Shaping a nanobody to a helical face of FliT

A helical surface that mixes hydrocarbon with charge poses a chemical problem: a binder has to cover the greasy parts without stripping water from polar groups it cannot pair with. Here the target is the flagellar protein FliT from a Verrucomicrobiales bacterium, possibly just one domain of it, and the binder is a nanobody. All structures and binding effects below are model predictions, not experimental findings.

Target sequence: MMKTDSTTTLLREWKRLSDAESTAITLRDWDELNRLLDEKSRLQGLLDDYEAEDYNAEGRALVSELINRTTLNQARLETEMTVVQGQIQDTDRAASNIRKVDQAYGAKPADNYWQTYS

Starting nanobody: QVQLVESGGGLVQAGDSLTLSCAASGRTYTLFGVGWFRQHPGKEREFVASIGTGSGRTYYADSVKGRFTISRDDVKNMVYLQMNSLKPEDTAVYYCAASRLPGRSNNAEYYDYWGQGTQVTVSS

Structure prediction before any mutation:
Amino acid sequence: MMKTDSTTTLLREWKRLSDAESTAITLRDWDELNRLLDEKSRLQGLLDDYEAEDYNAEGRALVSELINRTTLNQARLETEMTVVQGQIQDTDRAASNIRKVDQAYGAKPADNYWQTYS
Amino acid sequence: QVQLVESGGGLVQAGDSLTLSCAASGRTYTLFGVGWFRQHPGKEREFVASIGTGSGRTYYADSVKGRFTISRDDVKNMVYLQMNSLKPEDTAVYYCAASRLPGRSNNAEYYDYWGQGTQVTVSS
């Protein structure tokens, strides 16, 4: 298998994960979202070992598409976390309003991460 | 979109150590690799070191291997270049650079974003 075939295969899988990520955000399925983000991190790690010359024009187009999709997913996630936080504040759950939620994305400034969200 | 700002340069003596910092802001989640380049007076920029944002694997130019260490702090969106045993030939403007393309490259043309540079001067 040529290295350009390998990078294209990995990028197609990354695109599949990004599409599933969008669905998980819409459904507020945070467990599935976390699983998908772990898989994306693993794929990114595999791609780090390739050289820039191992991407052909199709591979570079896939990367551009993935960057656009990540941007959209990040924006939607931030919107959903704002809605969820507002719903928490509207309920009579004083003991849990500090939450701290076990949700990594609601507690972190997402635009400060370099790799786990891309 | 993405801004990179280097800091930590200065004038030091041969044998000294210096740490350069690169602060990234903006849409940093679109970046896949970060590297350091340097430009000697009158020369083209040359590769110094890179670190992968996924694996954390590091790569170094032969001229700095064993003396320089690249590292990152993902919480602070910082990348560092620890420079030990500095030599007069390390005198250059050091640039932080970042790529939207996964993988690694010693070639400056594969990096999409660049900082303004920070001067390192090593006197003999």

Numbering runs sequentially along each chain and follows no antibody scheme. At the start, the nanobody's CDR1 lies against the target's W14, Q44, I67 and nearby helix. CDR2 meets target Q44, D48 and D49, while CDR3 covers target L47, A52, Y55 and V63 and forms a salt bridge with E51. All changes are in the nanobody, each made on the best design so far.

1. The binder bearing G54→Y, in CDR2, is predicted to outperform the starting design. Glycine offers only a backbone hydrogen bond to target D48. Tyrosine keeps that bond and, as the pose shifts, packs against target S41, Q44 and D48. Covering this stretch of helix with a ring is the likely benefit, and Y54 is carried forward.

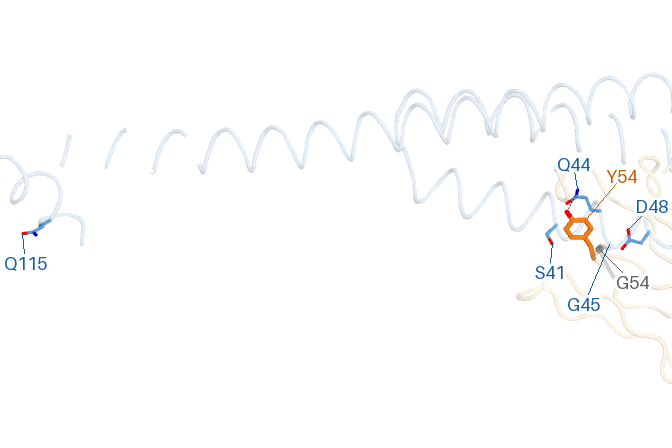
G54→Y beside target S41, Q44, G45 and D48, with the old side chain gray, the new one orange and target residues blue. These views use one predicted model apiece and draw its polar contacts as dashes; the text follows the consensus of the predictions, so the two can differ.

2. The predicted outcome of Y54→F is a loss in target engagement. The ring still touches target Q44 and D48 but trades S41 for G45, and neighboring binder S55 loses its hydrogen bond to target D49. Only a hydroxyl has been removed, so it may help seat the ring on this polar surface. Tyrosine stays.

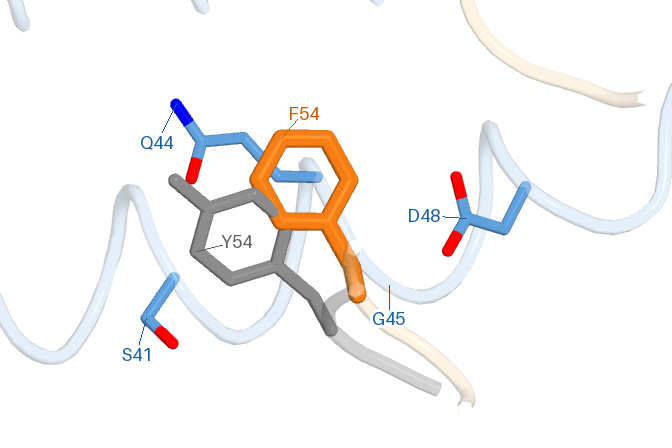
Y54→F with target S41, Q44, G45 and D48.

3. Model output for Y110→E, in CDR3: essentially unaltered binding. Both side chains pack on target A52, and glutamate adds a salt bridge to target R60. An exposed ion pair often only repays the cost of shedding water, which could explain the tie. The change is not adopted here.

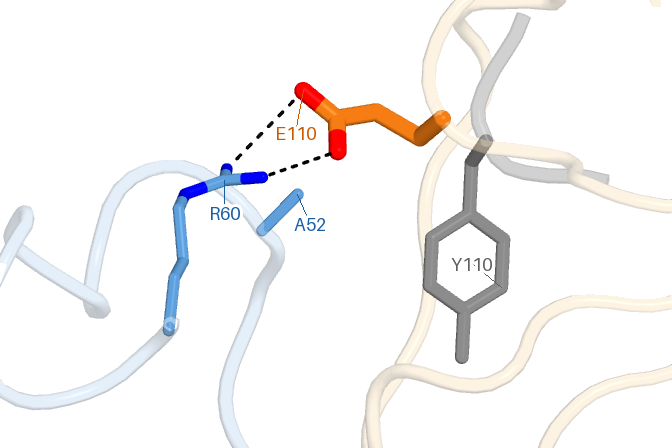
Y110→E with target A52 and R60.

4. With T53→S in CDR2, the binder is expected to underperform the best design so far. The backbone hydrogen bond to target D48 survives, but the pose moves, taking binder Y54 off target S41 and binder S55 off G45 and D49. Threonine's methyl group may help support the loop, and it is retained.

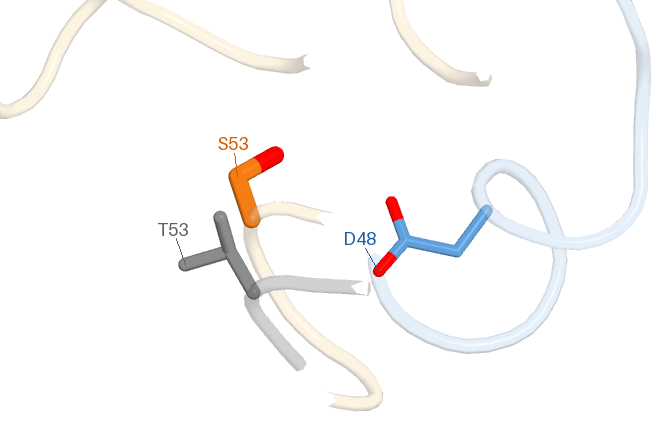
T53→S next to target D48.

5. For P102→V in CDR3, the computed outcome is a large loss. Proline packs against target W14, L47 and V63, with a backbone hydrogen bond to Y55. With valine the model cannot place the binder reliably, so there are no new contacts to compare. Valine is also hydrophobic, which suggests that proline's ring shape or backbone restraint matters. Proline stays.

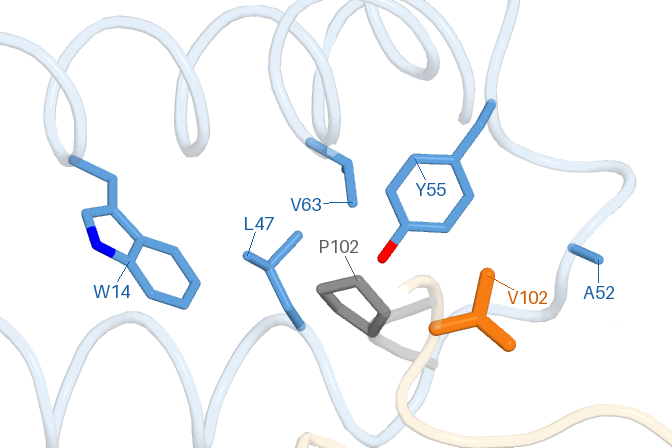
P102→V with target W14, L47, A52, Y55 and V63.

6. The model's verdict on T53→I + Y110→E is improved binding. E110 again pairs with target R60, while I53 gives up the backbone bond to target D48 and makes no steady contact of its own. In the shifted pose, binder L101 gains packing on target A52 and binder P102 on Y55. Since Y110→E alone was neutral, isoleucine probably makes the difference, perhaps by shaping CDR2. Both changes are carried forward.

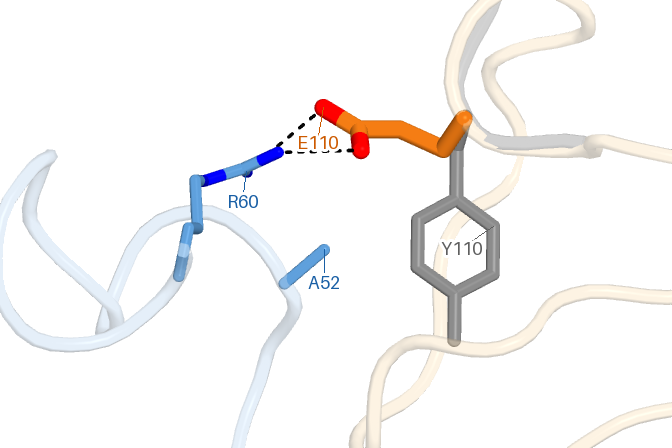
Y110→E near target A52 and R60, with the old binder laid onto the new pose.

7. A binder carrying L101→I, in CDR3, is predicted to fall far behind the best design so far. Either isomer touches target A52 and Y55, but with isoleucine binder P102 loses its packing on Y55 and binder R27 its hydrogen bond to target T71. Branching next to the backbone may distort the loop, though the contacts hardly explain so large a drop. Leucine remains.

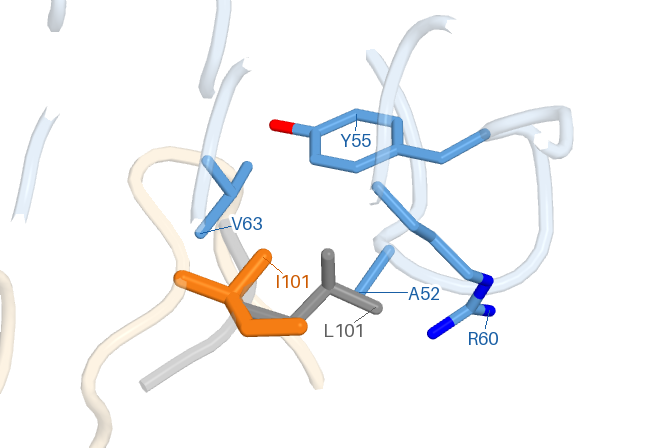
L101→I with target A52, Y55, R60 and V63.

8. The modelled effect of R100→L, also in CDR3, is no real change in engagement. Leucine rests on target I67 just as arginine does. That contact seems to need only a stretch of hydrocarbon, with the positive charge contributing little. Arginine is left in place.

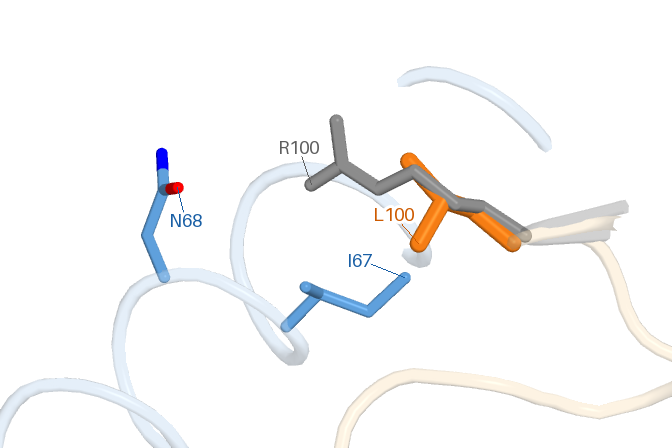
R100→L beside target I67 and N68.

9. Model output for T28→I, in CDR1: better binding. Neither residue touches the target steadily. The pose adjusts so that binder T30 packs on target T70, while binder Y29 leaves T70 and T71 and binder R27 loses its bond to T71. These contacts do not account for the gain, which may come indirectly from loop shape. I28 is carried forward.

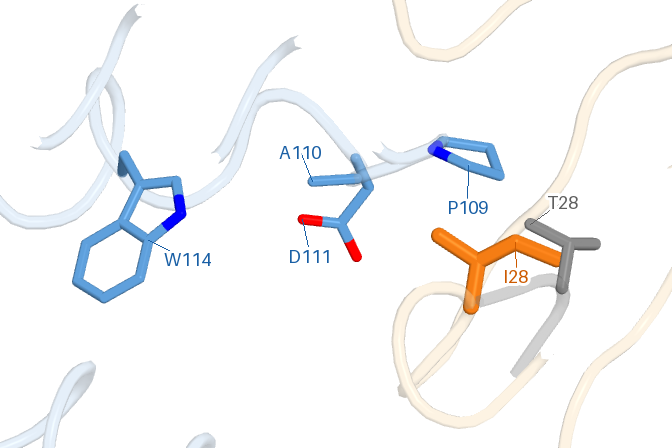
T28→I with target P109, A110, D111 and W114.

10. The binder bearing I53→M + R100→W is predicted to do worse than the best design so far. Tryptophan packs on target V63 and I67, which arginine only grazes. Methionine reaches target W114, and the backbone bond at position 53 moves from target Q44 to D48. Meanwhile, binder F32 loses its backbone bond to Q44 and its packing on I67. The added bulk may displace useful contacts, but neither change can be singled out, and both are dropped.

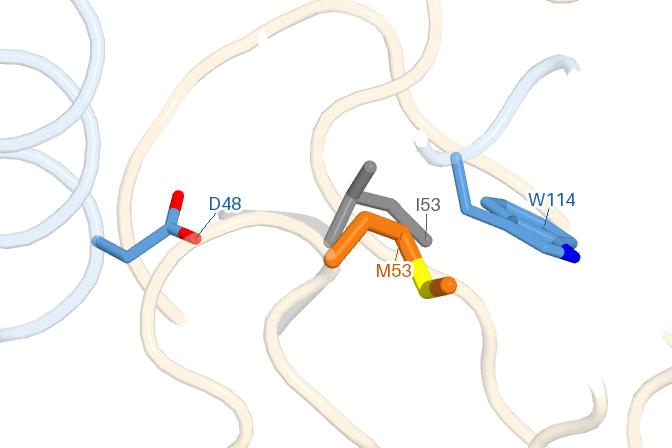
I53→M near target D48 and W114, with the old binder laid onto the new pose.

11. The computed result of Y54→A + R100→L is a severe loss of engagement. By now Y54 lies against target W14, L37, K40 and Q44, with backbone bonds to S41 and Q44. Alanine keeps only the packing on Q44, while L100 sits on target I67. Because R100→L was neutral on an earlier background, the missing ring is the likelier cause. Neither change is kept.

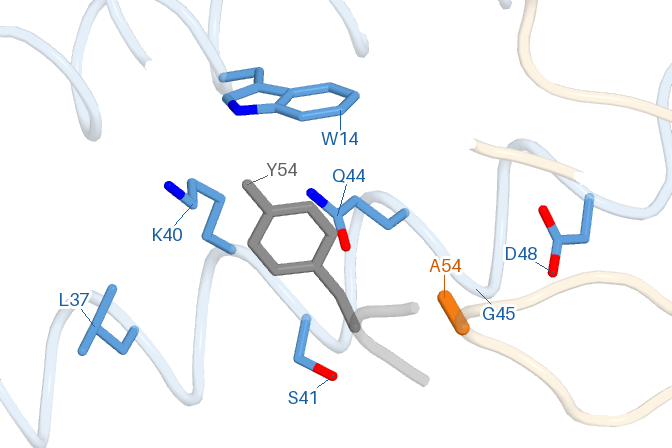
Y54→A with target W14, L37, K40, S41 and Q44.

12. For Y29→N + F32→W, both in CDR1, the model gives strongly impaired binding. Asparagine replaces ring packing on target Q74 with a hydrogen bond. Tryptophan still touches target W14 and reaches L47 and D48, but loses phenylalanine's packing on I67 and backbone bond to Q44. Binder Y54 also comes off W14. The larger ring may crowd the site, although either change could be responsible, and both are discarded.

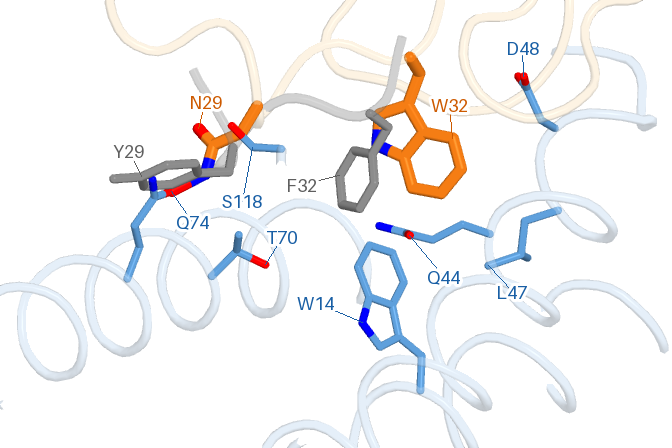
Y29→N + F32→W with target W14, Q44, L47, D48 and Q74.

13. With T30→I + L31→Y in CDR1, the binder is expected to beat the best design so far. Position 30 lets go of target T70 and T71, while position 31, previously without a steady contact, lays its new ring on target I67. Binder Y29 regains target T71, and binder Y54 regains S41. An aromatic face suits isoleucine's hydrocarbon, but the credit belongs to the pair, and both are carried forward.

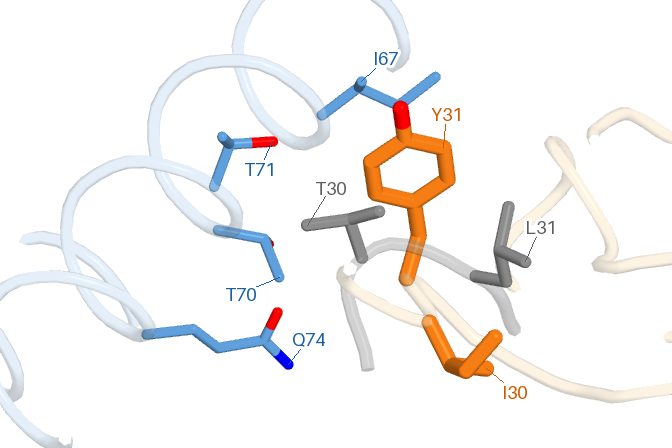
T30→I + L31→Y with target I67, T70, T71 and Q74.

14. The predicted outcome of I53→T + S55→T, in CDR2, is a large loss. T53 gains a backbone bond to target Q44. T55 keeps serine's backbone bond and packing there but loses its side-chain hydrogen bond, and binder R57 comes away from target G45. The extra methyl at 55 may misalign the hydroxyl, though the pair also undoes the isoleucine from design 6. I53 and S55 stay.

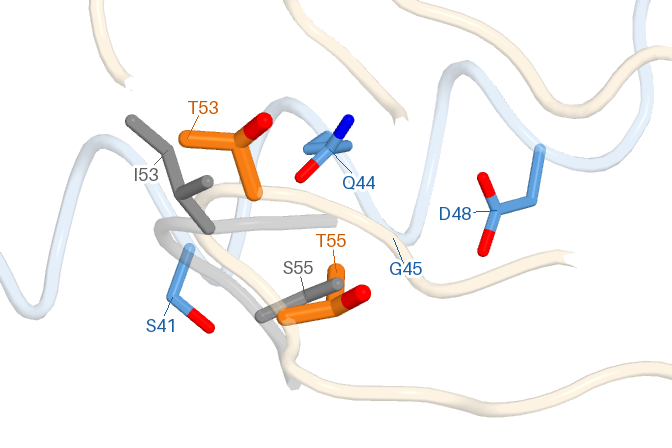
I53→T + S55→T with target S41, Q44, G45 and D48.

15. Model output for Y59→F + R104→S, in CDR2 and CDR3 respectively: weaker binding. F59 still packs on target D48 but cannot hydrogen-bond to it. S104 bonds to the backbone of target D48 and Y50, yet forfeits arginine's packing on D48 and salt bridge to E51. Each change removes a partner for an acidic side chain, a plausible cost that cannot be divided between them. Neither is adopted.

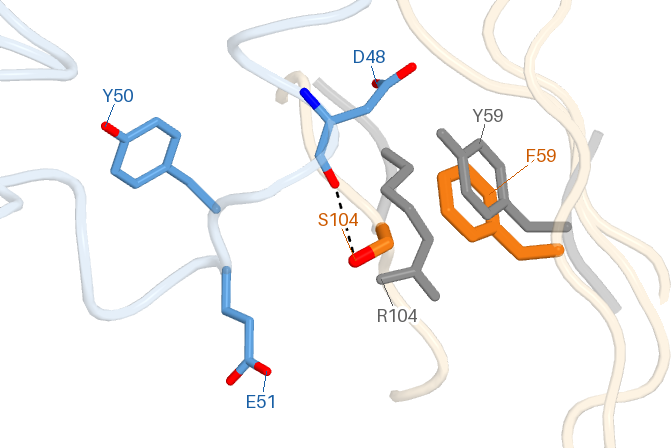
Y59→F + R104→S with target D48, Y50 and E51.

16. A binder carrying R57→Y + P102→T is predicted to trail the best design so far by a wide margin. It adopts a different pose, in which Y57 touches target D49 in place of arginine's contacts with G45. T102 bonds to the backbone of target Y50, abandoning proline's packing on L11, W14, Y55 and V63. Design 5 makes the missing proline a strong suspect, though R57→Y is untested alone. Both are dropped.

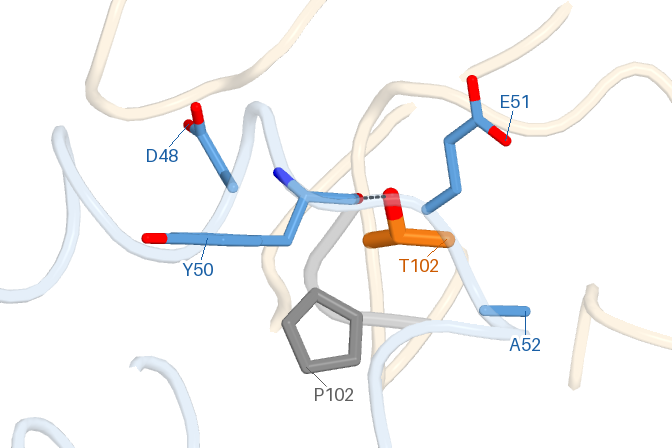
P102→T near target D48, Y50, E51 and A52, with the old binder laid onto the new pose.

17. For F32→W + Y54→F, the modelled outcome is a steep loss of engagement. W32 makes no steady contact, and F54 leaves target W14, L37, K40 and S41 to sit on Q44 and D48. Binder S55 likewise slides from target Q44 to D48. Both rings thus lose W14, and CDR2 appears to slip about a turn along the helix. Either change may contribute, and neither is kept.

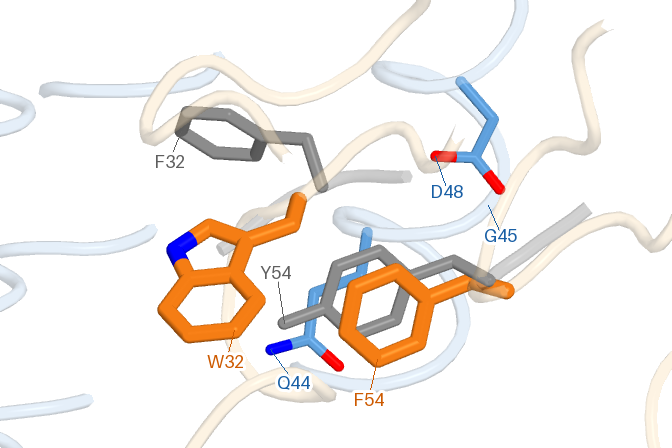
F32→W + Y54→F near target Q44, G45 and D48, with the old binder laid onto the new pose.

18. The model's verdict on Y59→N is greatly impaired binding. Tyrosine both packs on and hydrogen-bonds to target D48, whereas the shorter asparagine has no steady contact. As the pose shifts, binder Y31 loses target I67 and binder Y54 loses W14. Polarity alone seems insufficient without the reach of the ring, so Y59 stays.

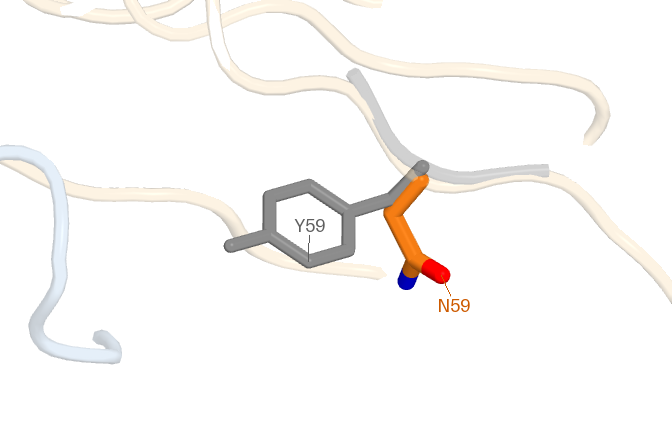
Y59→N, with the old binder laid onto the new pose and no target residue close enough to be drawn.

The best overall is design 13, which carries T28→I + T30→I + L31→Y + T53→I + G54→Y + Y110→E. Its predicted binding is far better than that of the starting nanobody, and the model is confident in its interface.

Final nanobody: QVQLVESGGGLVQAGDSLTLSCAASGRIYIYFGVGWFRQHPGKEREFVASIGIYSGRTYYADSVKGRFTISRDDVKNMVYLQMNSLKPEDTAVYYCAASRLPGRSNNAEEYDYWGQGTQVTVSS

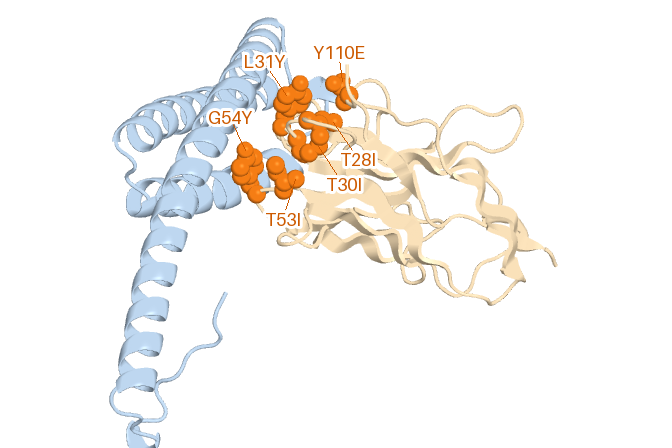
The whole final complex, with the target pale blue, the binder pale orange and side chains that differ from the start as orange spheres.

For this target, the predictions favor a hydrophobic center built around target W14, covered by the binder's F32, Y54 and P102. Position 54 prefers tyrosine, which also spans target L37 to Q44, and position 102 prefers proline. Beside them, binder L101 meets target A52 and Y55, Y31 covers target I67, and Y29 lies along target T71 to E78. Isoleucines at binder positions 28, 30 and 53 accompany predicted gains with little direct contact.

Around that center, the favored design supplies well-placed polar partners: binder S55 for target Q44, the long phenol of Y59 for D48, and R104 for E51. Binder positions 100 and 110 look more tolerant, and adding a salt bridge at 110 brings no predicted gain by itself.

The predictions argue against replacing P102, shrinking Y54 or Y59, removing the hydroxyl of Y54, or swapping L101 for isoleucine. Tryptophan at 32 and threonine at 55 are also suspect, though tested only in pairs. Above all, they favor keeping the binder's rings on target W14 and its CDR2 backbone bonded at target Q44, since several disfavored designs slide toward D48.